User: How does a nanobody grip a mostly helical surface where nonpolar side chains lie among charged and polar ones, next to an acidic loop? Covering nonpolar surface generally pays, but polar groups stripped of water need new partners. My target is an NADPH-dependent FMN reductase-like domain-containing protein from Alteromonadaceae.

Target: MKVAVICGSQRKSSQTAKVGQYAVNHLTDLGHDTYFLDLAVHPLTNFDDSFWSEPSGTLQTQWQPISDELKSADALIVITPDWHGMVPSCLKNFFLYCGVKETANKPGLIIALSASTGGYLPVAELRISSSKNNRICWIPDHLIIRNVKACFNTPCPSEDKDDTYIQARFSHSLGLLLQYAVGLSGVRESAVADYKTYPFGM

Starting nanobody: QVQLQESGGGLVQAGGSLRLSCTTSGFDISKAFYSWFRQAPGEEREFVGRIDVVAGLTRYADSVKGRFTISRDNAKNTFYLQMNSLKTEDTAVYYCAAFDLRDLKFYWGQGTQVTVSS

Computed backbone of the complex, before any changes:
């Protein structure tokens, strides 16, 4: 399968990118293809209505190579820090670009990161705001990685109980994601998934 | 009662091979992460490798990658460290460890000495 790994931090060399690279390595070891997008390295122009009104415009041209990678993906992993209890603006902006072609009826795994005790509010934000036109199917599991500086430090994994447990939870949640990807391929191929007749969600 | 016991340590020449065993009792081997660690004199204990419970994926420290292999035999309640192309810097006490996912605790063996002579 192909899994898109989206790092939603605006900070270069982020903890988000660290966890993203861990996910890519794990998927590669399982024999899956990946697309890795770090929004700090490849920032998107702030979305506006020219995306719709100018089909050959700058926003569409910038988006097209990313759209092609997402279109061929079977699943998404979305990794977000907790900034002020919110996802970062770059990640919200990314989802404004996403439509039926990129994300509809694809399973998604949310991984939220916190330096301390936060992380749940970004999960809630993504679950409530990503359905109307993205039509992403967030799986009924997610990760919250607290104290993330101490976790996922490859190549020298710690004997820390918390890091060991969260790595085990990642392996489990990834397994669920991949099973949902098998199941949801049938939904995407079905005649009921008719987004020419019903182009807009509610 | 949970116990882990290493065996198979000893003296080996550089370039040689050695197989360590870790026999487990007192828990469900299918519900734990299994790891090898090592500690040379005067140094901190370092990670060597781990085998995942569910997917069976293995992970290794960069210093041993390509030379060491972890495996397990559920029927014998045993997991292994196959060490090939040994170097003098591999000399250490080797510890097996299990992290039980049900109680979230590490359980450790007592260690086995591996000495690699030049």
């Amino acid at each position: 399968m192909k899994v898109a790994v989206i790092c939603g931090s605006q900070r270069k060399s982020s903890q988000t990118a660290k966890v993203g690279q861990y996910a890519v390595n794990h998927l590669t070891d399982l024999g899956h293809d990946t697309y890795f997008l770090d929004l700090a390295v490849h920032p998107l122009t702030n979305f506006d209505d020219s995306f719709w009104s100018e089909p050959s415009g700058t926003l569409q041209t910038q988006w097209q190579p990313i759209s092609d990678e997402l279109k061929s993906a079977d699943a998404l992993i979305v990794i977000t820090p907790d900034w002020h209890g919110m996802v970062p603006s770059c990640l919200k902006n990314f989802f404004l670009y996403c439509g039926v072609k990129e994300t509809a009826n694809k399973p998604g795994l949310i991984i939220a990161l916190s330096a301390s005790t936060g992380g749940y509010l970004p999960v809630a934000e993504l679950r409530i705001s990503s359905s109307k036109n993205n039509r992403i199917c967030w799986i009924p599991d997610h990760l919250i990685i607290r104290n993330v500086k101490a976790c996922f430090n490859t190549p020298c994994p710690s004997e820390d109980k918390d890091d060991t447990y969260i790595q085990a939870r990642f392996s489990h949640s990834l397994g669920l994601l991949l099973q949902y990807a098998v199941g949801l391929s049938g939904v995407r191929e079905s005649a009921v998934a008719d987004y020419k007749t019903y182009p807009f969600g509610m | 009662q949970v116990q882990l016991q290493e065996s198979g340590g000893g003296l080996v020449q550089a370039g040689g091979s050695l197989r360590l065993s870790c026999t487990t009792s007192g828990f469900d081997i299918s519900k734990a992460f299994y790891s090898w660690f090592r500690q040379a004199p005067g140094e901190e204990r370092e990670f060597v490798g781990r085998i995942d419970v569910v997917a069976g994926l293995t992970r290794y420290a960069d210093s041993v990658k390509g030379r060491f292999t972890i495996s397990r035999d559920n029927a014998k309640n045993t997991f292994y460290l196959q060490m090939n192309s040994l170097k003098t810097e591999d000399t250490a006490v080797y510890y097996c460890a299990a992290f039980d996912l049900r109680d979230l605790k590490f359980y450790w063996g007592q260690g086995t000495q591996v000495t690699v002579s030049s």

Expert: All the structures and binding effects here are computed predictions, not laboratory measurements. In the starting model, the binder's CDR3 loop lies against target E159, K161, T164 and Y165. CDR2 reaches target H26, D29 and L30 and hydrogen-bonds to Y22, Q167 and S171, while CDR1 meets target Q167 and A168. The framework covers the target loop carrying P157 and E159. This design is the first baseline, and any mutant that ranks higher replaces it.

User: Does F99L make the binder stick better in the predictions?

Expert: No, it makes predicted binding far worse. Binder F99, in CDR3, rests against target K161, T164 and Y165. With leucine there, the nanobody has no reliable placement on the target. A plausible reading is that the smaller, branched side chain cannot replace a broad ring against the tyrosine and the lysine's carbon chain. The baseline keeps F99.

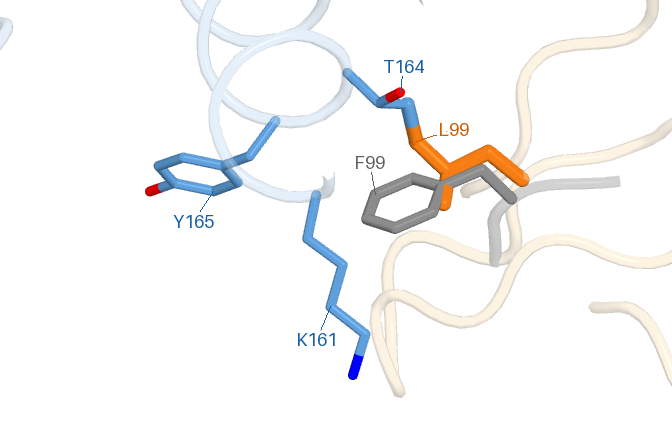
F99L is shown with the old side chain in gray, the new one in orange, and target K161, T164 and Y165 in blue. In every panel, a dashed line is a polar contact in that particular model; some don't hold up in repeat predictions, and the text doesn't count them.

User: Is predicted binding enhanced by A55F?

Expert: Yes, enhanced in the model. Binder A55, in CDR2, only grazes target L30, whereas phenylalanine lies against L30, S171, L174, G175 and L178. The ring probably covers a leucine-rich patch beyond a methyl group's reach, with the glycine leaving it room. Elsewhere, binder V54 gains contact with target S171, and binder R59 loses its hydrogen bond to target Y22. A55F joins the baseline.

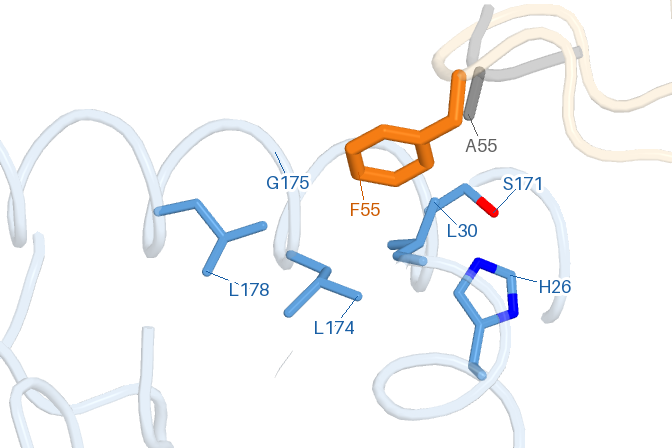
A55F is shown with target H26, L30, S171, L174, G175 and L178.

User: Up, down or flat: how does F99S affect predicted binding?

Expert: Down, by a large computed margin. Serine replaces the ring lying against target K161, T164 and Y165 with a short polar group, and no dependable bound arrangement emerges. As with leucine, lost packing surface is the likely cause. F99 stays.

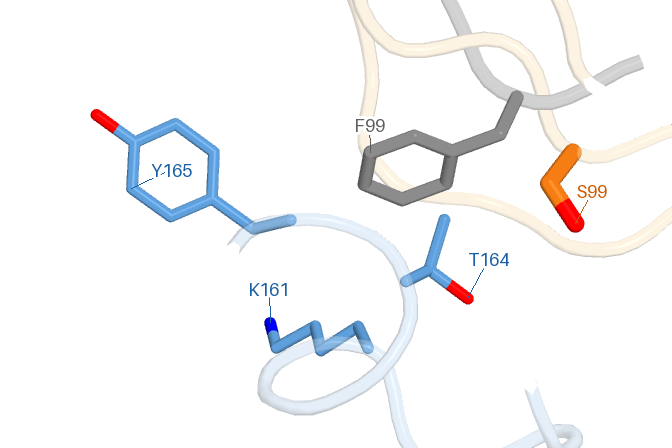
F99S is shown with target K161, T164 and Y165.

User: Is F106L expected to give a tighter hold on the target?

Expert: No, predicted binding is much worse. Binder F106, in CDR3, sits against target E159, K161 and T164. Although these residues are charged or polar, their carbon portions offer a surface for a flat ring. Leucine may fit that surface poorly, but the mutant's placement is too uncertain to describe its contacts. The baseline is unchanged.

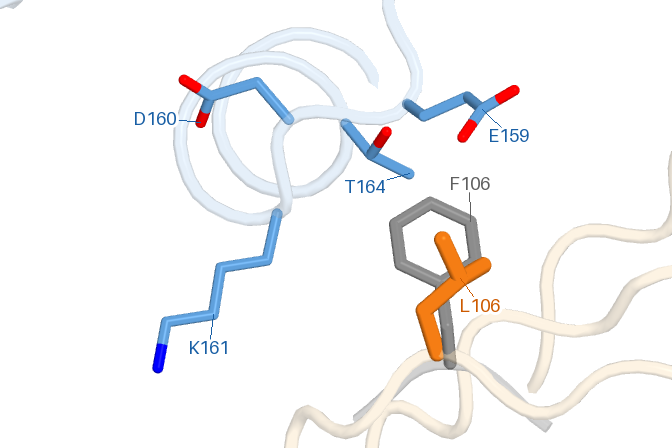
F106L is laid onto the earlier design's pose, with target E159, D160, K161 and T164.

User: Does F106R enhance modelled binding?

Expert: No, it is predicted to be greatly diminished. Arginine might look like a partner for target E159, but the model settles on no trustworthy complex to support that pairing. The substitution removes the ring from target E159, K161 and T164, and a nearby opposite charge apparently does not make up for it. F106 stays.

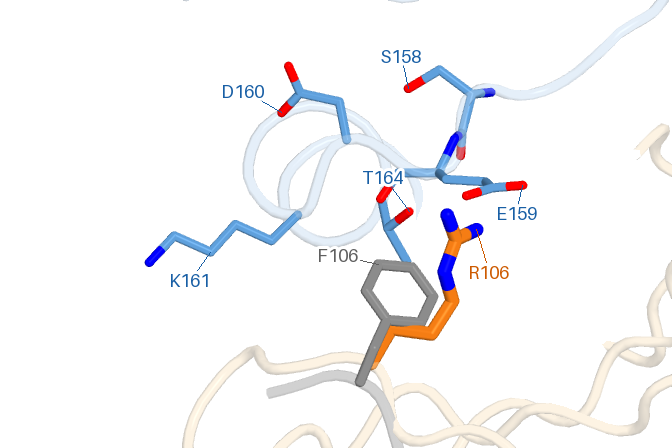
F106R is laid onto the earlier design's pose, with target S158, E159, D160, K161 and T164.

User: Does L101M send predicted binding up, down or leave it flat?

Expert: Up, in the prediction. Binder L101, in CDR3, only brushes target Y165 and A168. Methionine settles against both and also reaches target R169. Its longer, unbranched chain probably follows the helix surface more closely while remaining nonpolar. L101M is carried forward with A55F.

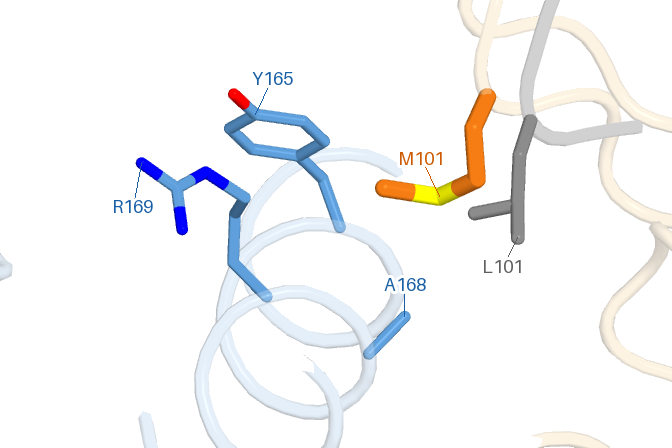
L101M is shown with target Y165, A168 and R169.

User: Would F106K make the binder stick better in the model?

Expert: No, it makes predicted binding far worse. The baseline's ring lies against target E159, K161 and T164, while the lysine mutant cannot be placed with any certainty. Like arginine, lysine is flexible and costly to remove from water, so it is probably a poor substitute for a rigid nonpolar face. The baseline keeps F106.

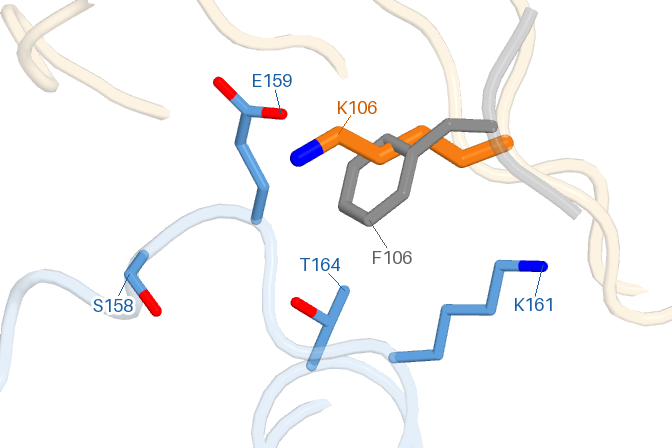
F106K is laid onto the earlier design's pose, with target S158, E159, K161 and T164.

User: Is computed binding enhanced by A32H?

Expert: Yes, the prediction is enhanced binding. Binder A32, in CDR1, has no consistent contact with the target, whereas histidine reaches target A168. Binder F33 also picks up contact with target Q167 relative to the baseline, while binder V54 loses contact with target S171. The larger side chain may fill a gap over the small alanine, though the neighboring adjustment could contribute too. A32H enters the baseline.

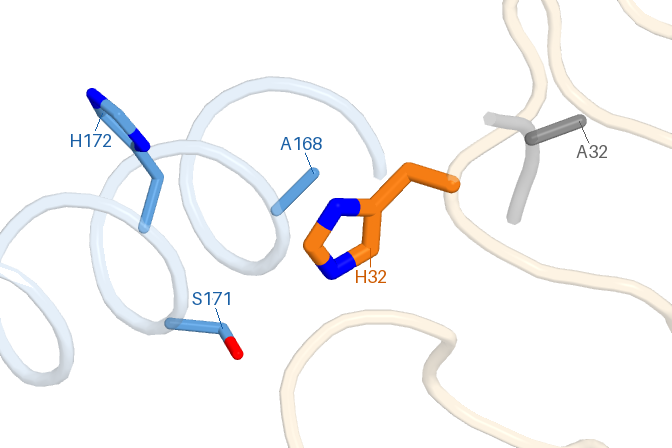
A32H is shown with target A168, S171 and H172.

User: Up, down or flat: what is predicted for D52Y?

Expert: Down, with a large loss of predicted binding. Binder D52, in CDR2, hydrogen-bonds to target S171. With tyrosine, the model finds no convincing way to seat the nanobody. A short carboxylate suits the serine hydroxyl, and a bulky ring probably both loses that geometry and crowds its surroundings. D52 is retained.

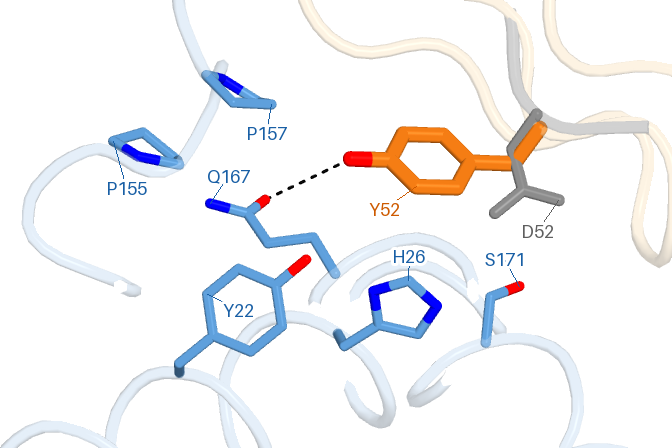
D52Y is shown with target Y22, H26, P155, P157, Q167 and S171.

User: With M101 and H32 now present, is F106L predicted to improve the grip?

Expert: No, predicted binding is again far worse. In this baseline, binder F106 rests on target E159 and T164. Leucine only skims target E159 and K161 and loses the packing against T164, although binder V54 regains contact with target S171. This supports the inference that nonpolar character alone is insufficient here and that the ring's shape matters. F106 stays.

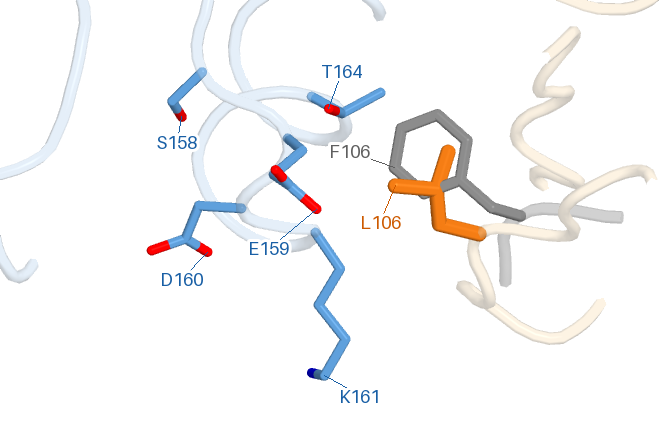
F106L is shown with target S158, E159, D160, K161 and T164.

User: Is binding expected to be enhanced by F106T?

Expert: No, it is sharply diminished in the prediction. Threonine is small and branches close to the backbone, so it probably cannot span target E159 and T164 as phenylalanine does. The mutant yields no reliable complex in which to check that. The baseline stands.

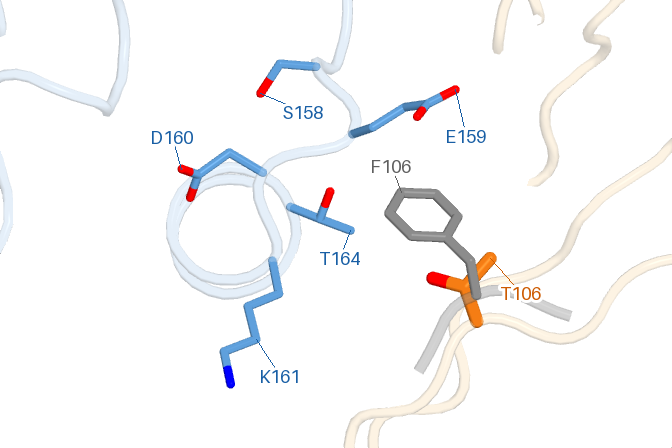
F106T is shown with target S158, E159, D160, K161 and T164.

User: Is modelled binding up, down or flat with L104R?

Expert: Up, according to the model. At this CDR3 position, both leucine and arginine lie against target Y165, so the contacts do not explain the gain. Arginine can rest on an aromatic ring while keeping its charge near water, but that is only a possibility here. L104R joins the baseline.

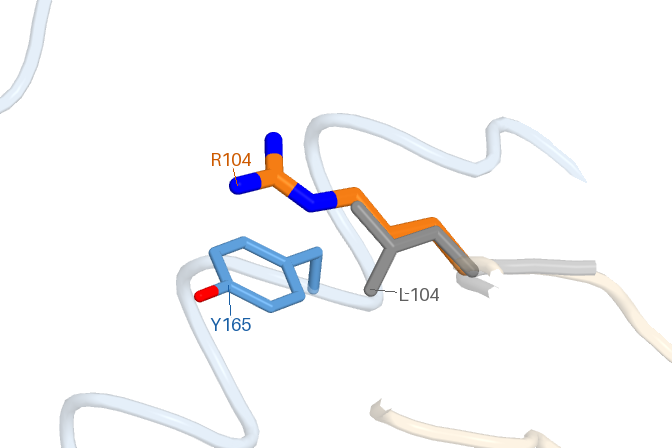
L104R is shown with target Y165.

User: Does going back to leucine with M101L make the binder stick better in the predictions?

Expert: No, it makes predicted binding worse. Binder M101 contacts target Y165, A168 and R169, while leucine keeps only Y165. That agrees with the forward substitution and suggests that methionine's reach still matters with H32 and R104 present. M101 stays.

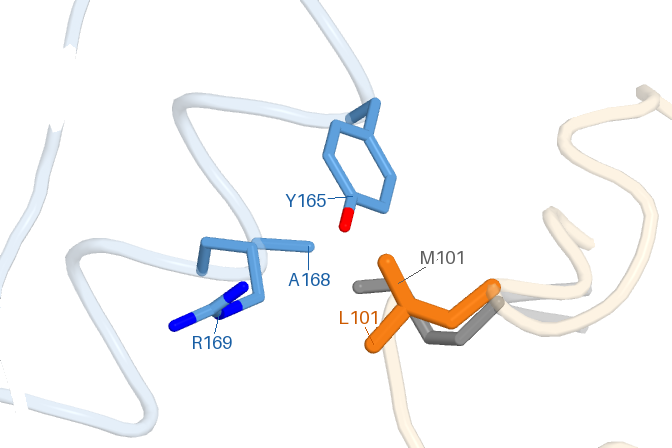
M101L is shown with target Y165, A168 and R169.

User: Is predicted binding enhanced by F99L on this baseline?

Expert: No, it is computed to be greatly diminished. This time leucine is placed against target K161, T164 and Y165, the same partners as phenylalanine. Binder R104 gains a salt bridge with target D162 and binder F106 gains contact with target K161, while binder H32 loses target A168. These shifts do not readily explain so large a drop. The ring may simply fit the same neighbors better. F99 is kept.

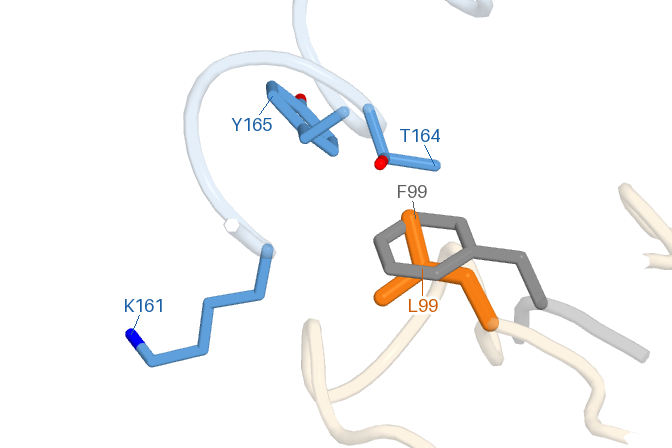
F99L is shown with target K161, T164 and Y165.

User: Up, down or flat: how does L57E affect computed binding?

Expert: Down, and steeply, in the prediction. Binder L57, in CDR2, nestles against target H26, D29 and L30. Glutamate hydrogen-bonds to H26 and still meets L30, but loses D29, and binder F55 loses contact with target L178. A negative charge near target D29, together with disturbed nonpolar packing, probably costs more than the hydrogen bond returns. L57 stays.

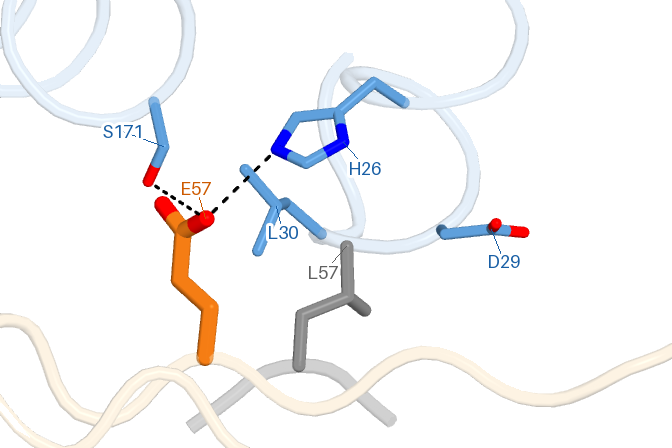
L57E is shown with target H26, D29, L30 and S171.

User: Which design ranks highest overall?

Expert: The one carrying A32H+A55F+L101M+L104R. Its predicted binding is far better than that of the start, and its interface is modelled with confidence.

Final nanobody: QVQLQESGGGLVQAGGSLRLSCTTSGFDISKHFYSWFRQAPGEEREFVGRIDVVFGLTRYADSVKGRFTISRDNAKNTFYLQMNSLKTEDTAVYYCAAFDMRDRKFYWGQGTQVTVSS

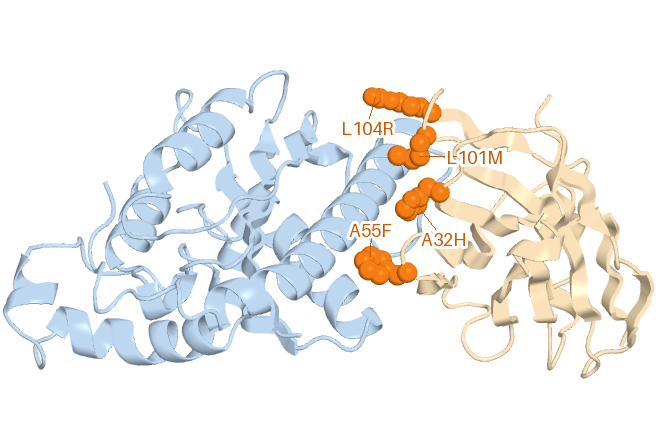
The whole final complex is shown with the target in pale blue, the binder in pale orange, and the side chains of A32H+A55F+L101M+L104R as orange spheres.

User: What does this target want from a binder?

Expert: The predictions favor broad, closely fitted side chains supported by well-placed polar groups. In CDR3, that means phenylalanine at binder positions 99 and 106, against the surface formed by target E159, K161, T164 and Y165. Methionine is favored over leucine at binder 101, where it reaches along the helix to target R169. Arginine is favored over leucine at binder 104, for reasons the contacts leave open.

In CDR2, the models prefer a large nonpolar side chain, F55, over the target patch around L30, L174 and L178, with binder L57 beside it and the short binder D52 bonding to target S171. In CDR1, they prefer histidine to alanine at 32, against target A168.

Binder F33 and R50 meet target Q167, binder F47 and R50 lie against target P157, and binder F37, R45 and W108 surround target E159, with R45 forming a salt bridge. None of these positions is varied, so their importance is inferred from contacts alone.

The predictions argue against smaller side chains at binder 99, smaller or positively charged ones at 106, a bulky ring at 52 and an acid at 57. At this site, they favor keeping good packing even where a charged target neighbor seems to invite a polar partner.